# Antibody Fv variants against a DUF882 domain-containing protein

Target sequence: MQLSPHFSLAEMTASDTAHRIGDANQPGPVEIAALKTLCERVLEPIRAHFGQPVHVNSGYRSPGTNAAVGSADTSQHRRGEAADIEIAGVSNAVLARWIRDHLVFDQLILEAHHAGDPNSGWVHVSFRQGRARKSVLTMTLGSHGARYAAGINP

Starting Fv, with heavy (HC) and light (LC) chains each numbered sequentially: VH: QVHLVQSGAEVKEPGSSVTVSCKASGGSFGIDAFSWVRQAPGQGLEWMGGIIPFEDAITSAQRFQGRVTFTADESTTTVYMDLSSLRSDDTAVYYCARKEQKFEPYKRVYTGNYFDSWGQGTLVTVSS VL: EIVMTQSPATLSLSSGERATLSCRASRSILILLAWYQQKPGQAPRLLIYDASTLETGFSARFAGSGSGTEFTLTISSLQSEDSAIYYCQQGYSSSSLTFGQGTKVEIK

Modelled complex:
């Protein structure tokens, strides 16, 4: 099932974690509608701008899959509102800055970033119809655990 | 090695409140999930809820909603459980427990909803 | 809420025997099950997670199996230090974690 010209339901629900735990990772109609909106409003513009396929590391997460990755039940992945993405040949910081400056979104996080490794981590982006917080964060991993800071500061 | 050290035993009257603290050393305080589990004398384990400090993600088991509050202080790496309107059947050992979060450069690998570290327990006695 | 039911309540065996503990979930939890060992006066210790993965620091005499609604903990050759209460716990529902009522294992 195509959600948008370049994004399918299959890729937005694909998960190595879901496979490992035996979870079908199937969204309901509400989550599918949210995924379509995310693809149309966020992912397609990203793909159009960079001219390259967007790799979706994680999209929708069912309760079991979300529990297995240790994320809160309130995660927007649970609702089909979020995706973790990367683009080959584009650093995650460049990708995140472009989204920050050009798109309407609810939350944007440069996740699991390690200084000095532009290929580390991923970009988390979410969209919710009727709520655009435009929250921008960087999460870095260090010896004292995760640290979140406002903005994109590679 | 993560170590969880809890506050000392307490004796309380019915209708009062109690606060149990749990200081974490080691680990990734901000992103680790902390839960509270209690055990009445001679009984099994009962999950009460928990907190992920940085995400401000708080969950309480339905039977404790309205009576329990979970908070965290990142500066002291301490989590707290406040239980109000105490009654005699709240007499139990209260454990804090942690679930470690793990990451690789490109994805979250595995964390699960299991408790790999436990505090020593805090006995709370509610007089009858 | 997902109800976890353990059997038997008490398992009394001789040293060296094979112990088999059962845990049943009221609905499928996939493989998202943990086992804990608790000795008198101590906090529980994580023994097995994801149904079958043994935690570091435990003997290979402990083995977990199962998926869906039926799970088993096996101790292949019971030792005196294995006397404890064993709890299963589902990790499927992040907002409503639940434990079984426990199985006490004791040496005759």
């Amino acid at each position: 099932m195509q959600l948008s010209p370049h994004f399918s339901l299959a890729e937005m629900t694909a998960s190595d974690t879901a496979h490992r735990i035996g979870d079908a990772n199937q969204p309901g109609p509400v989550e599918i509608a949210a995924l379509k909106t995310l693809c149309e409003r966020v992912l397609e513009p990203i793909r159009a701008h960079f001219g390259q396929p967007v790799h979706v590391n994680s999209g929708y997460r069912s309760p079991g899959t979300n529990a297995a990755v240790g994320s809160a039940d309130t995660s927007q992945h649970r609702r089909g509102e979020a995706a973790d993405i990367e683009i080959a040949g584009v650093s995650n910081a460049v990708l995140a800055r472009w989204i920050r400056d050009h798109l309407v979104f609810d939350q944007l996080i440069l996740e699991a970033h390690h200084a000095g490794d532009p290929n580390s981590g991923w970009v988390h982006v979410s969209f919710r119809q009727g709520r655009a917080r435009k929250s921008v964060l960087t999460m870095t991993l260090g010896s004292h655990g995760a640290r979140y800071a406002a903005g994109i500061n590679p | 090695q993560v170590h969880l050290v809890q506050s000392g035993a307490e004796v309380k009257e019915p209708g009062s409140s109690v606060t149990v603290s749990c200081k974490a050393s080691g680990g990734s305080f901000g992103i680790d999930a902390f839960s509270w589990v209690r055990q009445a004398p001679g009984q099994g384990l009962e999950w009460m809820g928990g907190i992920i400090p940085f995400e401000d993600a708080i969950t309480s088991a339905q039977r404790f909603q309205g009576r329990v509050t979970f908070t965290a202080d990142e500066s002291t790496t301490t989590v707290y459980m406040d239980l109000s309107s105490l009654r005699s059947d709240d007499t139990a050992v209260y454990y804090c427990a942690r679930k470690e979060q793990k990451f690789e450069p490109y994805k979250r690998v595995y964390t699960g909803n299991y408790f790999d570290s436990w505090g020593q327990g805090t006995l709370v006695t509610v007089s009858s | 809420e997902i109800v976890m039911t353990q059997s038997p309540a008490t398992l009394s065996l001789s040293s060296g025997e094979r112990a088999t503990l059962s845990c049943r979930a009221s609905r499928s939890i996939l493989i998202l099950l943990a086992w804990y060992q608790q000795k008198p006066g101590q906090a529980p210790r994580l023994l097995i997670y994801d149904a079958s993965t043994l935690e570091t620091g435990f003997s290979a005499r402990f083995a977990g199996s199962g998926s869906g609604t039926e799970f088993t903990l096996t101790i292949s050759s019971l030792q005196s230090e294995d006397s404890a209460i064993y709890y299963c716990q589902q990790g499927y529902s992040s907002s409503s974690l639940t434990f079984g009522q426990g199985t006490k294992v004791e040496i005759k």

All structures and binding outcomes here were computed, with no affinity measurements behind them.

## HC Ile31Leu/Gly112Lys and LC Asp50Glu

This variant ranked far worse than the starting design, the current lead. Originally, HC Ile31 packed on target Ala146, HC Gly112 shared a backbone hydrogen bond with target Ala68, and LC Asp50 formed a salt bridge with target Arg20. The variant could not be placed reliably. Lysine may have crowded the close backbone approach at HC 112, but that change was not tested alone.

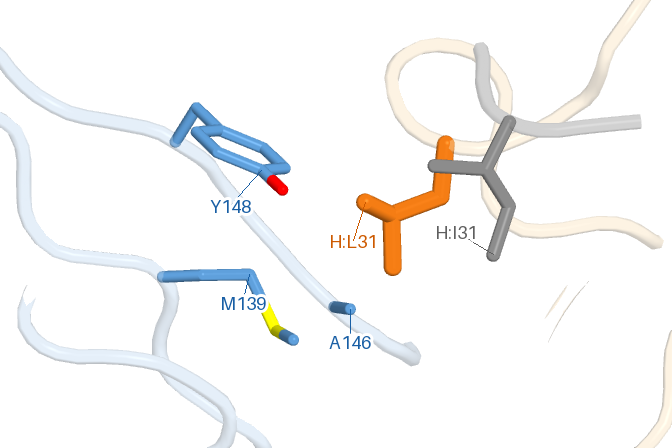
HC Ile31Leu near target Met139, Ala146 and Tyr148, with the old side chain gray, the new one orange and target residues blue. Throughout, dashed lines are the polar contacts of just the one model drawn; the discussion ignores those that don't recur across predictions.

## HC Ile31Trp/Phe54Trp and LC Tyr92Glu

These changes were predicted to destabilize the complex severely. HC Ile31 and Phe54 had rested on target Ala146 and Tyr148, respectively, and LC Tyr92 on target Gly64. No dependable binding geometry emerged. The tryptophans may have been too bulky for the target strand, or glutamate a poor substitute for a ring lying against glycine.

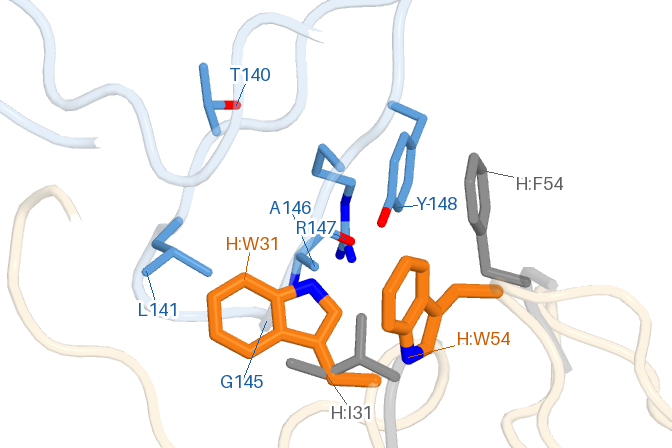
HC Phe54Trp and Ile31Trp, laid onto the earlier design's pose, near target Ala146, Arg147 and Tyr148.

## HC Phe103Trp/Tyr110Asp and LC Leu30Phe

The combination was a poorer predicted binder than the current lead. In CDR-H3, HC Phe103 had packed on target Trp122, Met139 and Leu141; tryptophan kept Trp122 and reached Ala112 but left the other hydrophobic partners. HC Asp110 turned a glancing contact into a salt bridge with target Arg20 and a hydrogen bond to target Thr17, while LC Phe30 added target Gly64 to leucine's contacts. HC Gln101 lost its hydrogen bond to target Gly70. The gains apparently did not offset the losses.

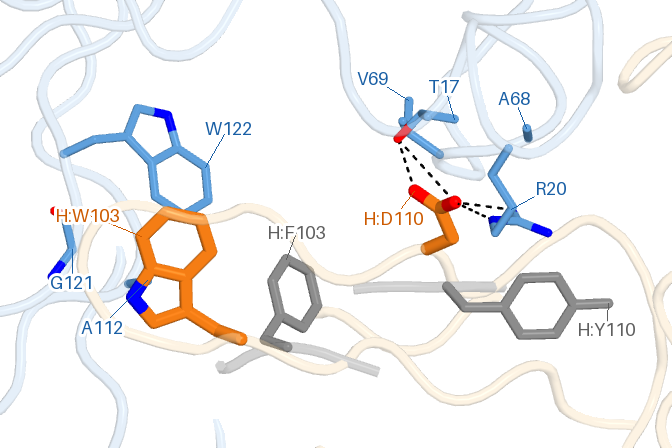
HC Phe103Trp and Tyr110Asp with target Thr17, Arg20, Ala112 and Trp122.

## LC Asp50Glu/Tyr92Leu/Ser94Lys/Ser95Arg

This set was expected to reduce affinity sharply. It altered the salt bridge to target Arg20, the ring on target Gly64, a light touch by LC Ser94, and LC Ser95's hydrogen bonds to target Asp73. Positive charges near an aspartate might seem complementary, but the modelled arrangement was too uncertain to show any such pairing.

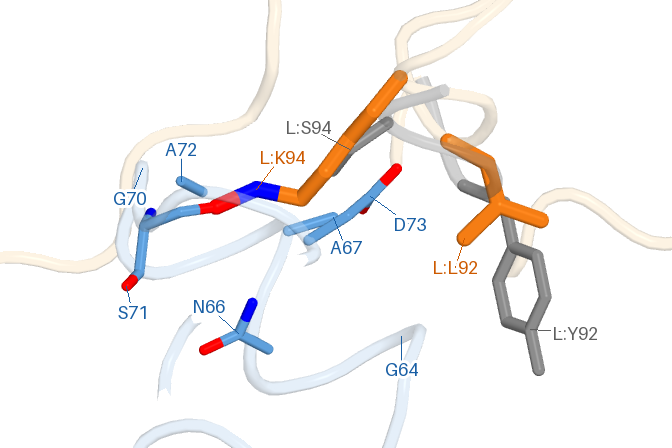
LC Ser94Lys and Tyr92Leu near target Gly64, Ala67 and Asp73.

## HC Asp116His

HC Asp116His was predicted to be neutral. Neither aspartate nor histidine made steady contact with the target from this CDR-H3 position, and the starting design remained the current lead.

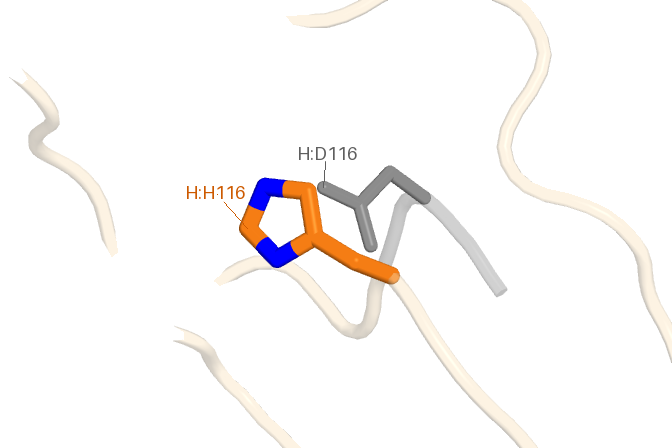
HC Asp116His, with no target residue close enough to draw.

## HC Arg108Val/Tyr110His and LC Gly91Arg/Ser95Gly

The variant ranked worse. HC Arg108 had packed on target Val69, which the shorter valine only grazed, and HC His110 lost tyrosine's faint contacts. LC Gly95 kept only the backbone hydrogen bond to target Asp73. LC Arg91 bonded to the backbone of target Ala67 and packed on Ala68, but HC Gln101 and Gly112 lost their hydrogen bonds to target Gly70 and Ala68. The incoming arginine may have displaced CDR-H3 from this stretch.

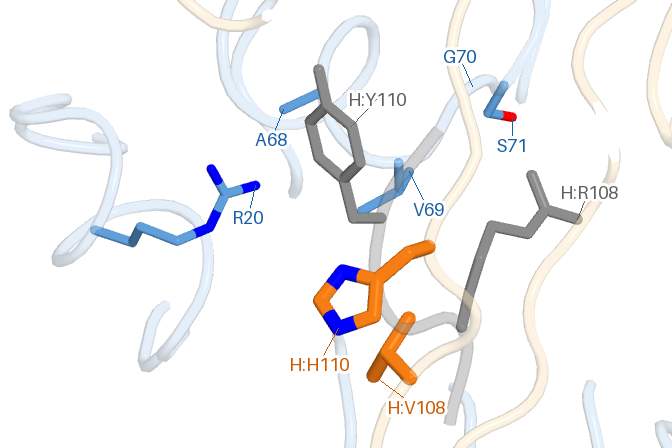
HC Arg108Val and Tyr110His near target Arg20, Ala68 and Val69.

## HC Gly30Val/Phe54Gly/Lys99Arg and LC Ser95Asp

Together these changes were predicted to stabilize the complex, and the variant became the current lead. HC Val30 packed on target Ala146, where glycine had made no steady contact. HC Lys99 had only brushed target Gly70, whereas arginine, with its longer reach, packed there and hydrogen-bonded to the backbone, a bond HC Gln101 gave up. HC Tyr110 also settled on target Ala68.

Those gains plausibly outweighed two apparent costs. HC Gly54 lost most of the contact with target Tyr148, and LC Asp95 packed against the like-charged target Asp73 without serine's hydrogen bonds.

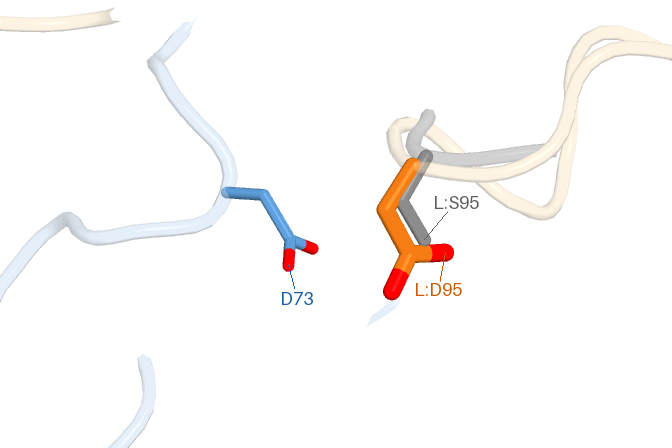
LC Ser95Asp beside target Asp73.

## HC Pro105Trp

On its own, HC Pro105Trp was predicted to be strongly deleterious. Proline had just grazed target His114. With tryptophan, the backbone hydrogen-bonded to target Gly121, and HC Arg108 gained packing on target Trp122. These added contacts did not explain the drop, though so large a side chain may have distorted CDR-H3.

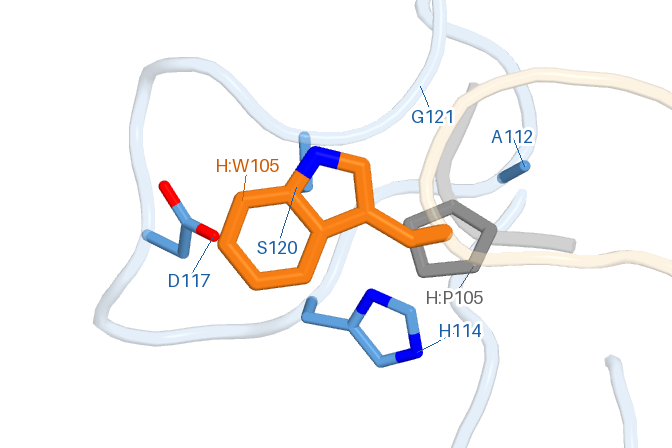
HC Pro105Trp near target His114, Ser120 and Gly121.

## HC Thr111Lys/Asn113His and LC Ser94Gly

This variant was a much poorer predicted binder, with no trustworthy placement on the target. In the current lead, HC Thr111 shared a backbone hydrogen bond with target Ala68, while HC Asn113 and LC Ser94 lightly touched target Ala67. Larger HC side chains may have fitted badly against these helical alanines, although the LC change could also have contributed.

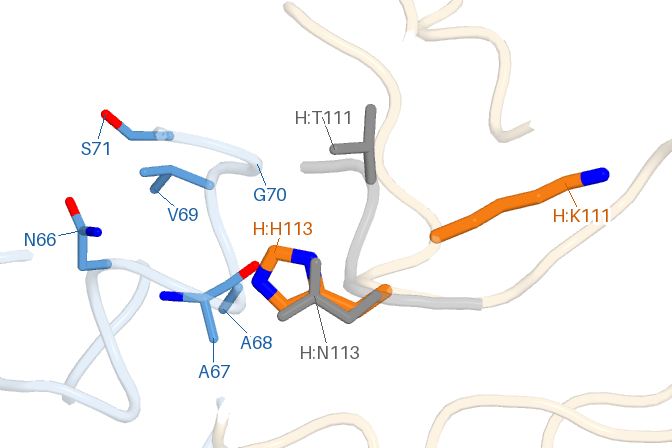
HC Asn113His and Thr111Lys, laid onto the earlier design's pose, near target Ala67, Ala68 and Val69.

## HC Pro53Leu/Pro105Asp/Asn113Pro

These changes were expected to enhance affinity and were carried into the current lead. HC Pro113 packed on target Ala67, which asparagine had only skimmed; a compact nonpolar ring suits an alanine methyl group. Neither HC Leu53 nor Asp105 contacted the target steadily. However, HC Glu55 gained hydrogen bonds to target Ser71 and the Ala72 backbone, perhaps because removing HC Pro53 let CDR-H2 adjust. HC Tyr110 lost packing on target Arg20 and Ala68, as did LC Asp95 on target Asp73.

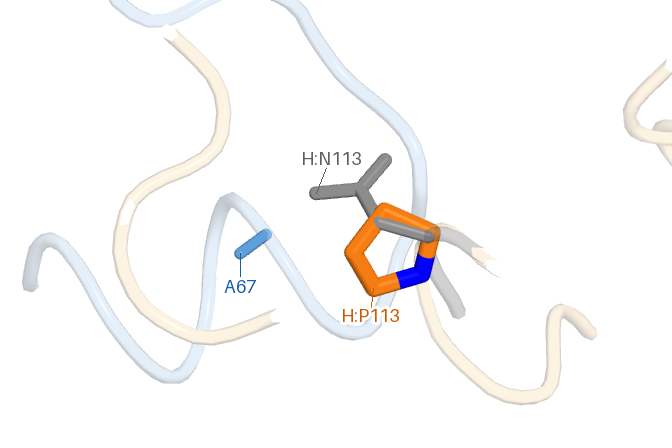
HC Asn113Pro beside target Ala67.

## HC Ser28Val and LC Ile31Asp/Asp50Thr

A large loss of affinity was predicted, and the variant's position on the target was unresolved. HC Ser28 had packed on target Gly145 and hydrogen-bonded to the Ala146 backbone; valine has no hydroxyl to offer there. LC Ile31Asp put a charge where a hydrophobic residue had met target Ile21, and LC Asp50Thr removed the charge paired with target Arg20. Any of these could have mattered.

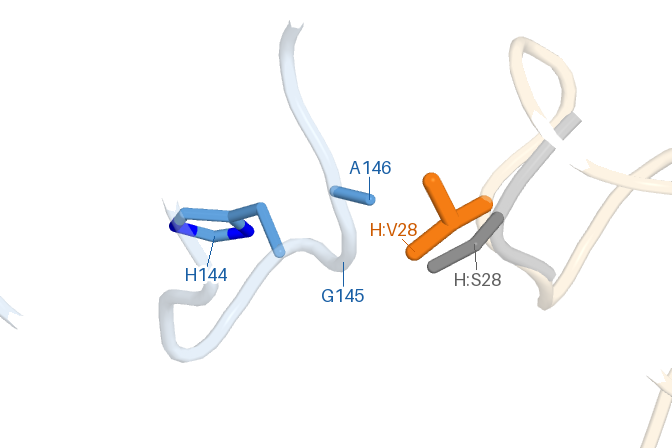
HC Ser28Val, laid onto the earlier design's pose, near target His144, Gly145 and Ala146.

## HC Asp116His

In this background, HC Asp116His ranked better and joined the current lead. The position still had no steady target contact. Elsewhere, HC Tyr110 moved from target Val69 onto Thr17, Arg20 and Ala68, while HC Phe103 lost target Met139 and LC Leu32 lost target Ala68. Since the same change had been neutral earlier, its effect was probably indirect and dependent on the reshaped loops.

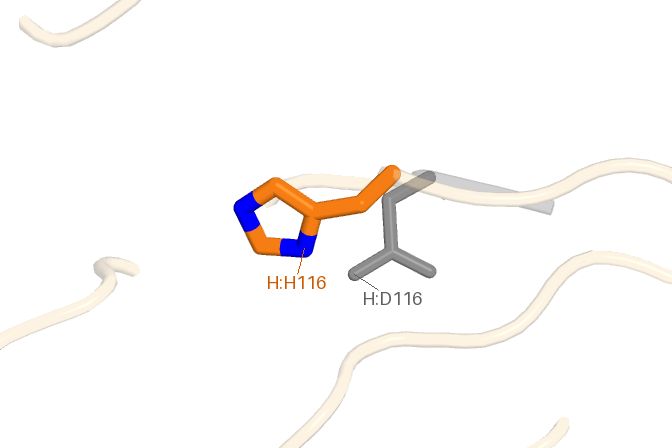
HC Asp116His, with no target residue within drawing range.

## HC Gly112Asp/Pro113Gly and LC Ser94Gly

The set was predicted to destabilize the complex greatly and gave no credible docking arrangement. HC Pro113 had packed on target Ala67 and Ala68, and LC Ser94 on Ala67. Glycines would strip away that packing and loosen both loops, while aspartate would add a charge where HC Gly112 had grazed target Ala68.

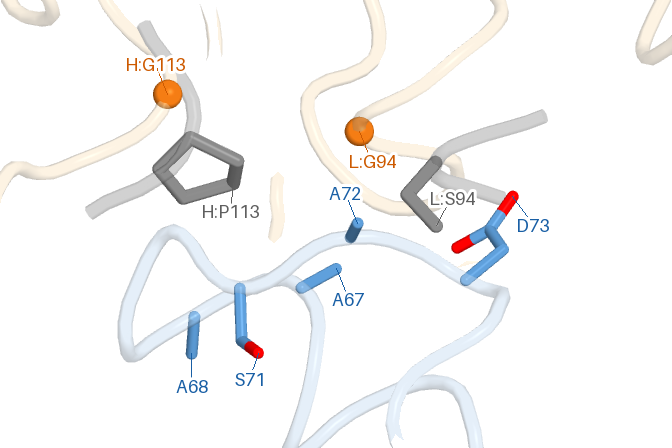
LC Ser94Gly and HC Pro113Gly near target Ala67, Ala68 and Asp73.

## HC Gly27Leu/Tyr110Asn and LC Ile31Trp/Leu32His

This combination ranked far below the current lead, and its contacts could not be assigned reliably. HC Tyr110 had covered target Thr17, Arg20 and Ala68, LC Ile31 and Leu32 had both packed on target Ile21, and HC Gly27 had brushed target His144 and Gly145. The changes probably disrupted the nonpolar fit around target Arg20 and Ile21.

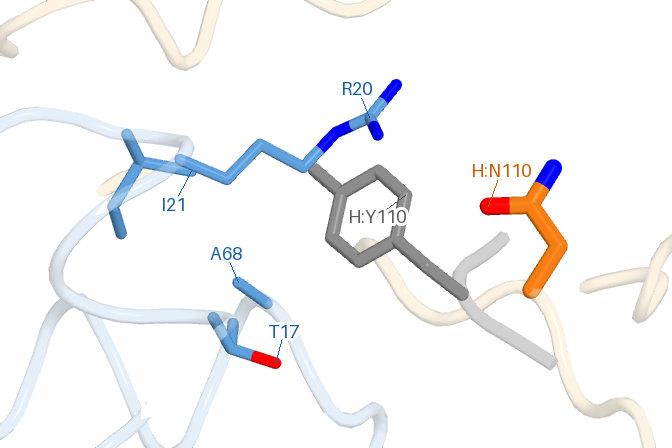
HC Tyr110Asn, laid onto the earlier design's pose, near target Thr17, Arg20, Ile21 and Ala68.

## HC Ile31Tyr/Gly112Val and LC Tyr92Asn/Ser94Lys

These changes were predicted to be highly deleterious, leaving the binding mode uncertain. They replaced HC Ile31 on target Ala146 and Tyr148, LC Tyr92 on target Gly64, and LC Ser94 on target Ala67. Valine, like lysine and aspartate before it, may have lacked room at HC 112 beside target Ala68, though other changes always accompanied it and them.

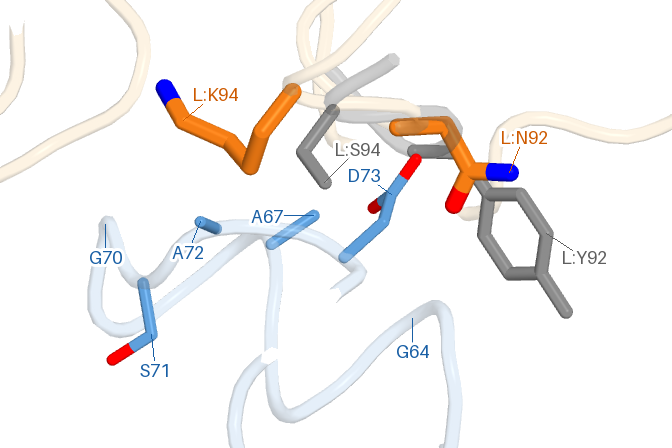
LC Ser94Lys and Tyr92Asn near target Gly64, Ala67 and Asp73.

## HC Gly27Ser/Ser28Gln/Gln101Glu/Lys107Leu

The variant was expected to reduce affinity substantially. HC Lys107 had formed a salt bridge with target Glu86 and hydrogen bonds to the backbones of target Asn119 and Gly121; leucine could supply neither. HC Glu101, lacking glutamine's amide donor, lost the bond to the target Val69 backbone. HC Gln28 lost serine's hold on target Gly145 and Ala146, and HC Ser27 made no steady contact. HC Val30, Phe103 and Tyr106 also shed packing, suggesting a broad loosening, although LC Leu32 regained target Ala68.

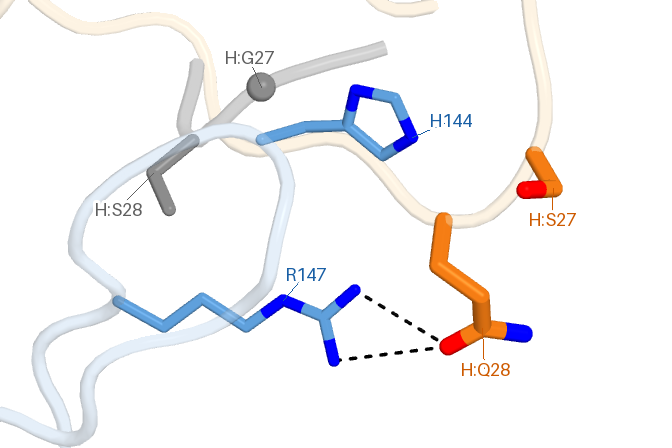
HC Ser28Gln and Gly27Ser near target His144 and Arg147, with the old binder laid onto the new pose.

## Final design and target preferences

The best design carried HC Gly30Val/Pro53Leu/Phe54Gly/Lys99Arg/Pro105Asp/Asn113Pro/Asp116His and LC Ser95Asp. It ranked far better than the start, and its interface was predicted with confidence.

Final sequence: VH: QVHLVQSGAEVKEPGSSVTVSCKASGGSFVIDAFSWVRQAPGQGLEWMGGIILGEDAITSAQRFQGRVTFTADESTTTVYMDLSSLRSDDTAVYYCARREQKFEDYKRVYTGPYFHSWGQGTLVTVSS VL: EIVMTQSPATLSLSSGERATLSCRASRSILILLAWYQQKPGQAPRLLIYDASTLETGFSARFAGSGSGTEFTLTISSLQSEDSAIYYCQQGYSSDSLTFGQGTKVEIK

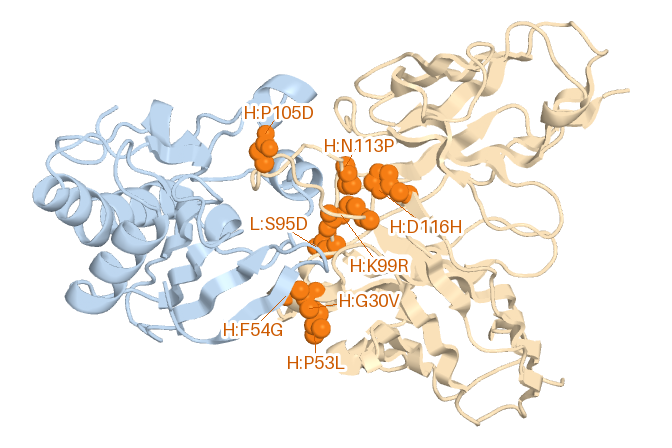
The whole final complex, with the target pale blue, the binder pale orange and side chains differing from the start as orange spheres.

Most changes came in groups, so preferences at single positions remained inferences. The predictions favored nonpolar packing at several sites: HC Val30 and Ile31 on target Ala146 and Tyr148, HC Phe103 on target Trp122 and Leu141, and HC Pro113 on target Ala67 and Ala68. Likewise, LC Leu30, Ile31 and Leu32 covered target Ile21, while HC Tyr110 lay on target Arg20 and LC Tyr92 on target Gly64.

The favored polar contacts largely addressed exposed target backbone: HC Ser28 to Ala146, HC Arg99 to Gly70, HC Gln101 to Val69, HC Glu55 to Ala72 and HC Tyr106 to Gly121. HC Lys107 added a positive charge for target Glu86.

The predictions argued against tryptophan at HC 105 and, less directly, against enlarging HC Ile31 or Gly112, replacing LC Ser94 or Asp50, or removing these hydrogen-bond donors. They favored keeping the existing fit intact, since new contacts, even a salt bridge, did not by themselves make a better predicted binder.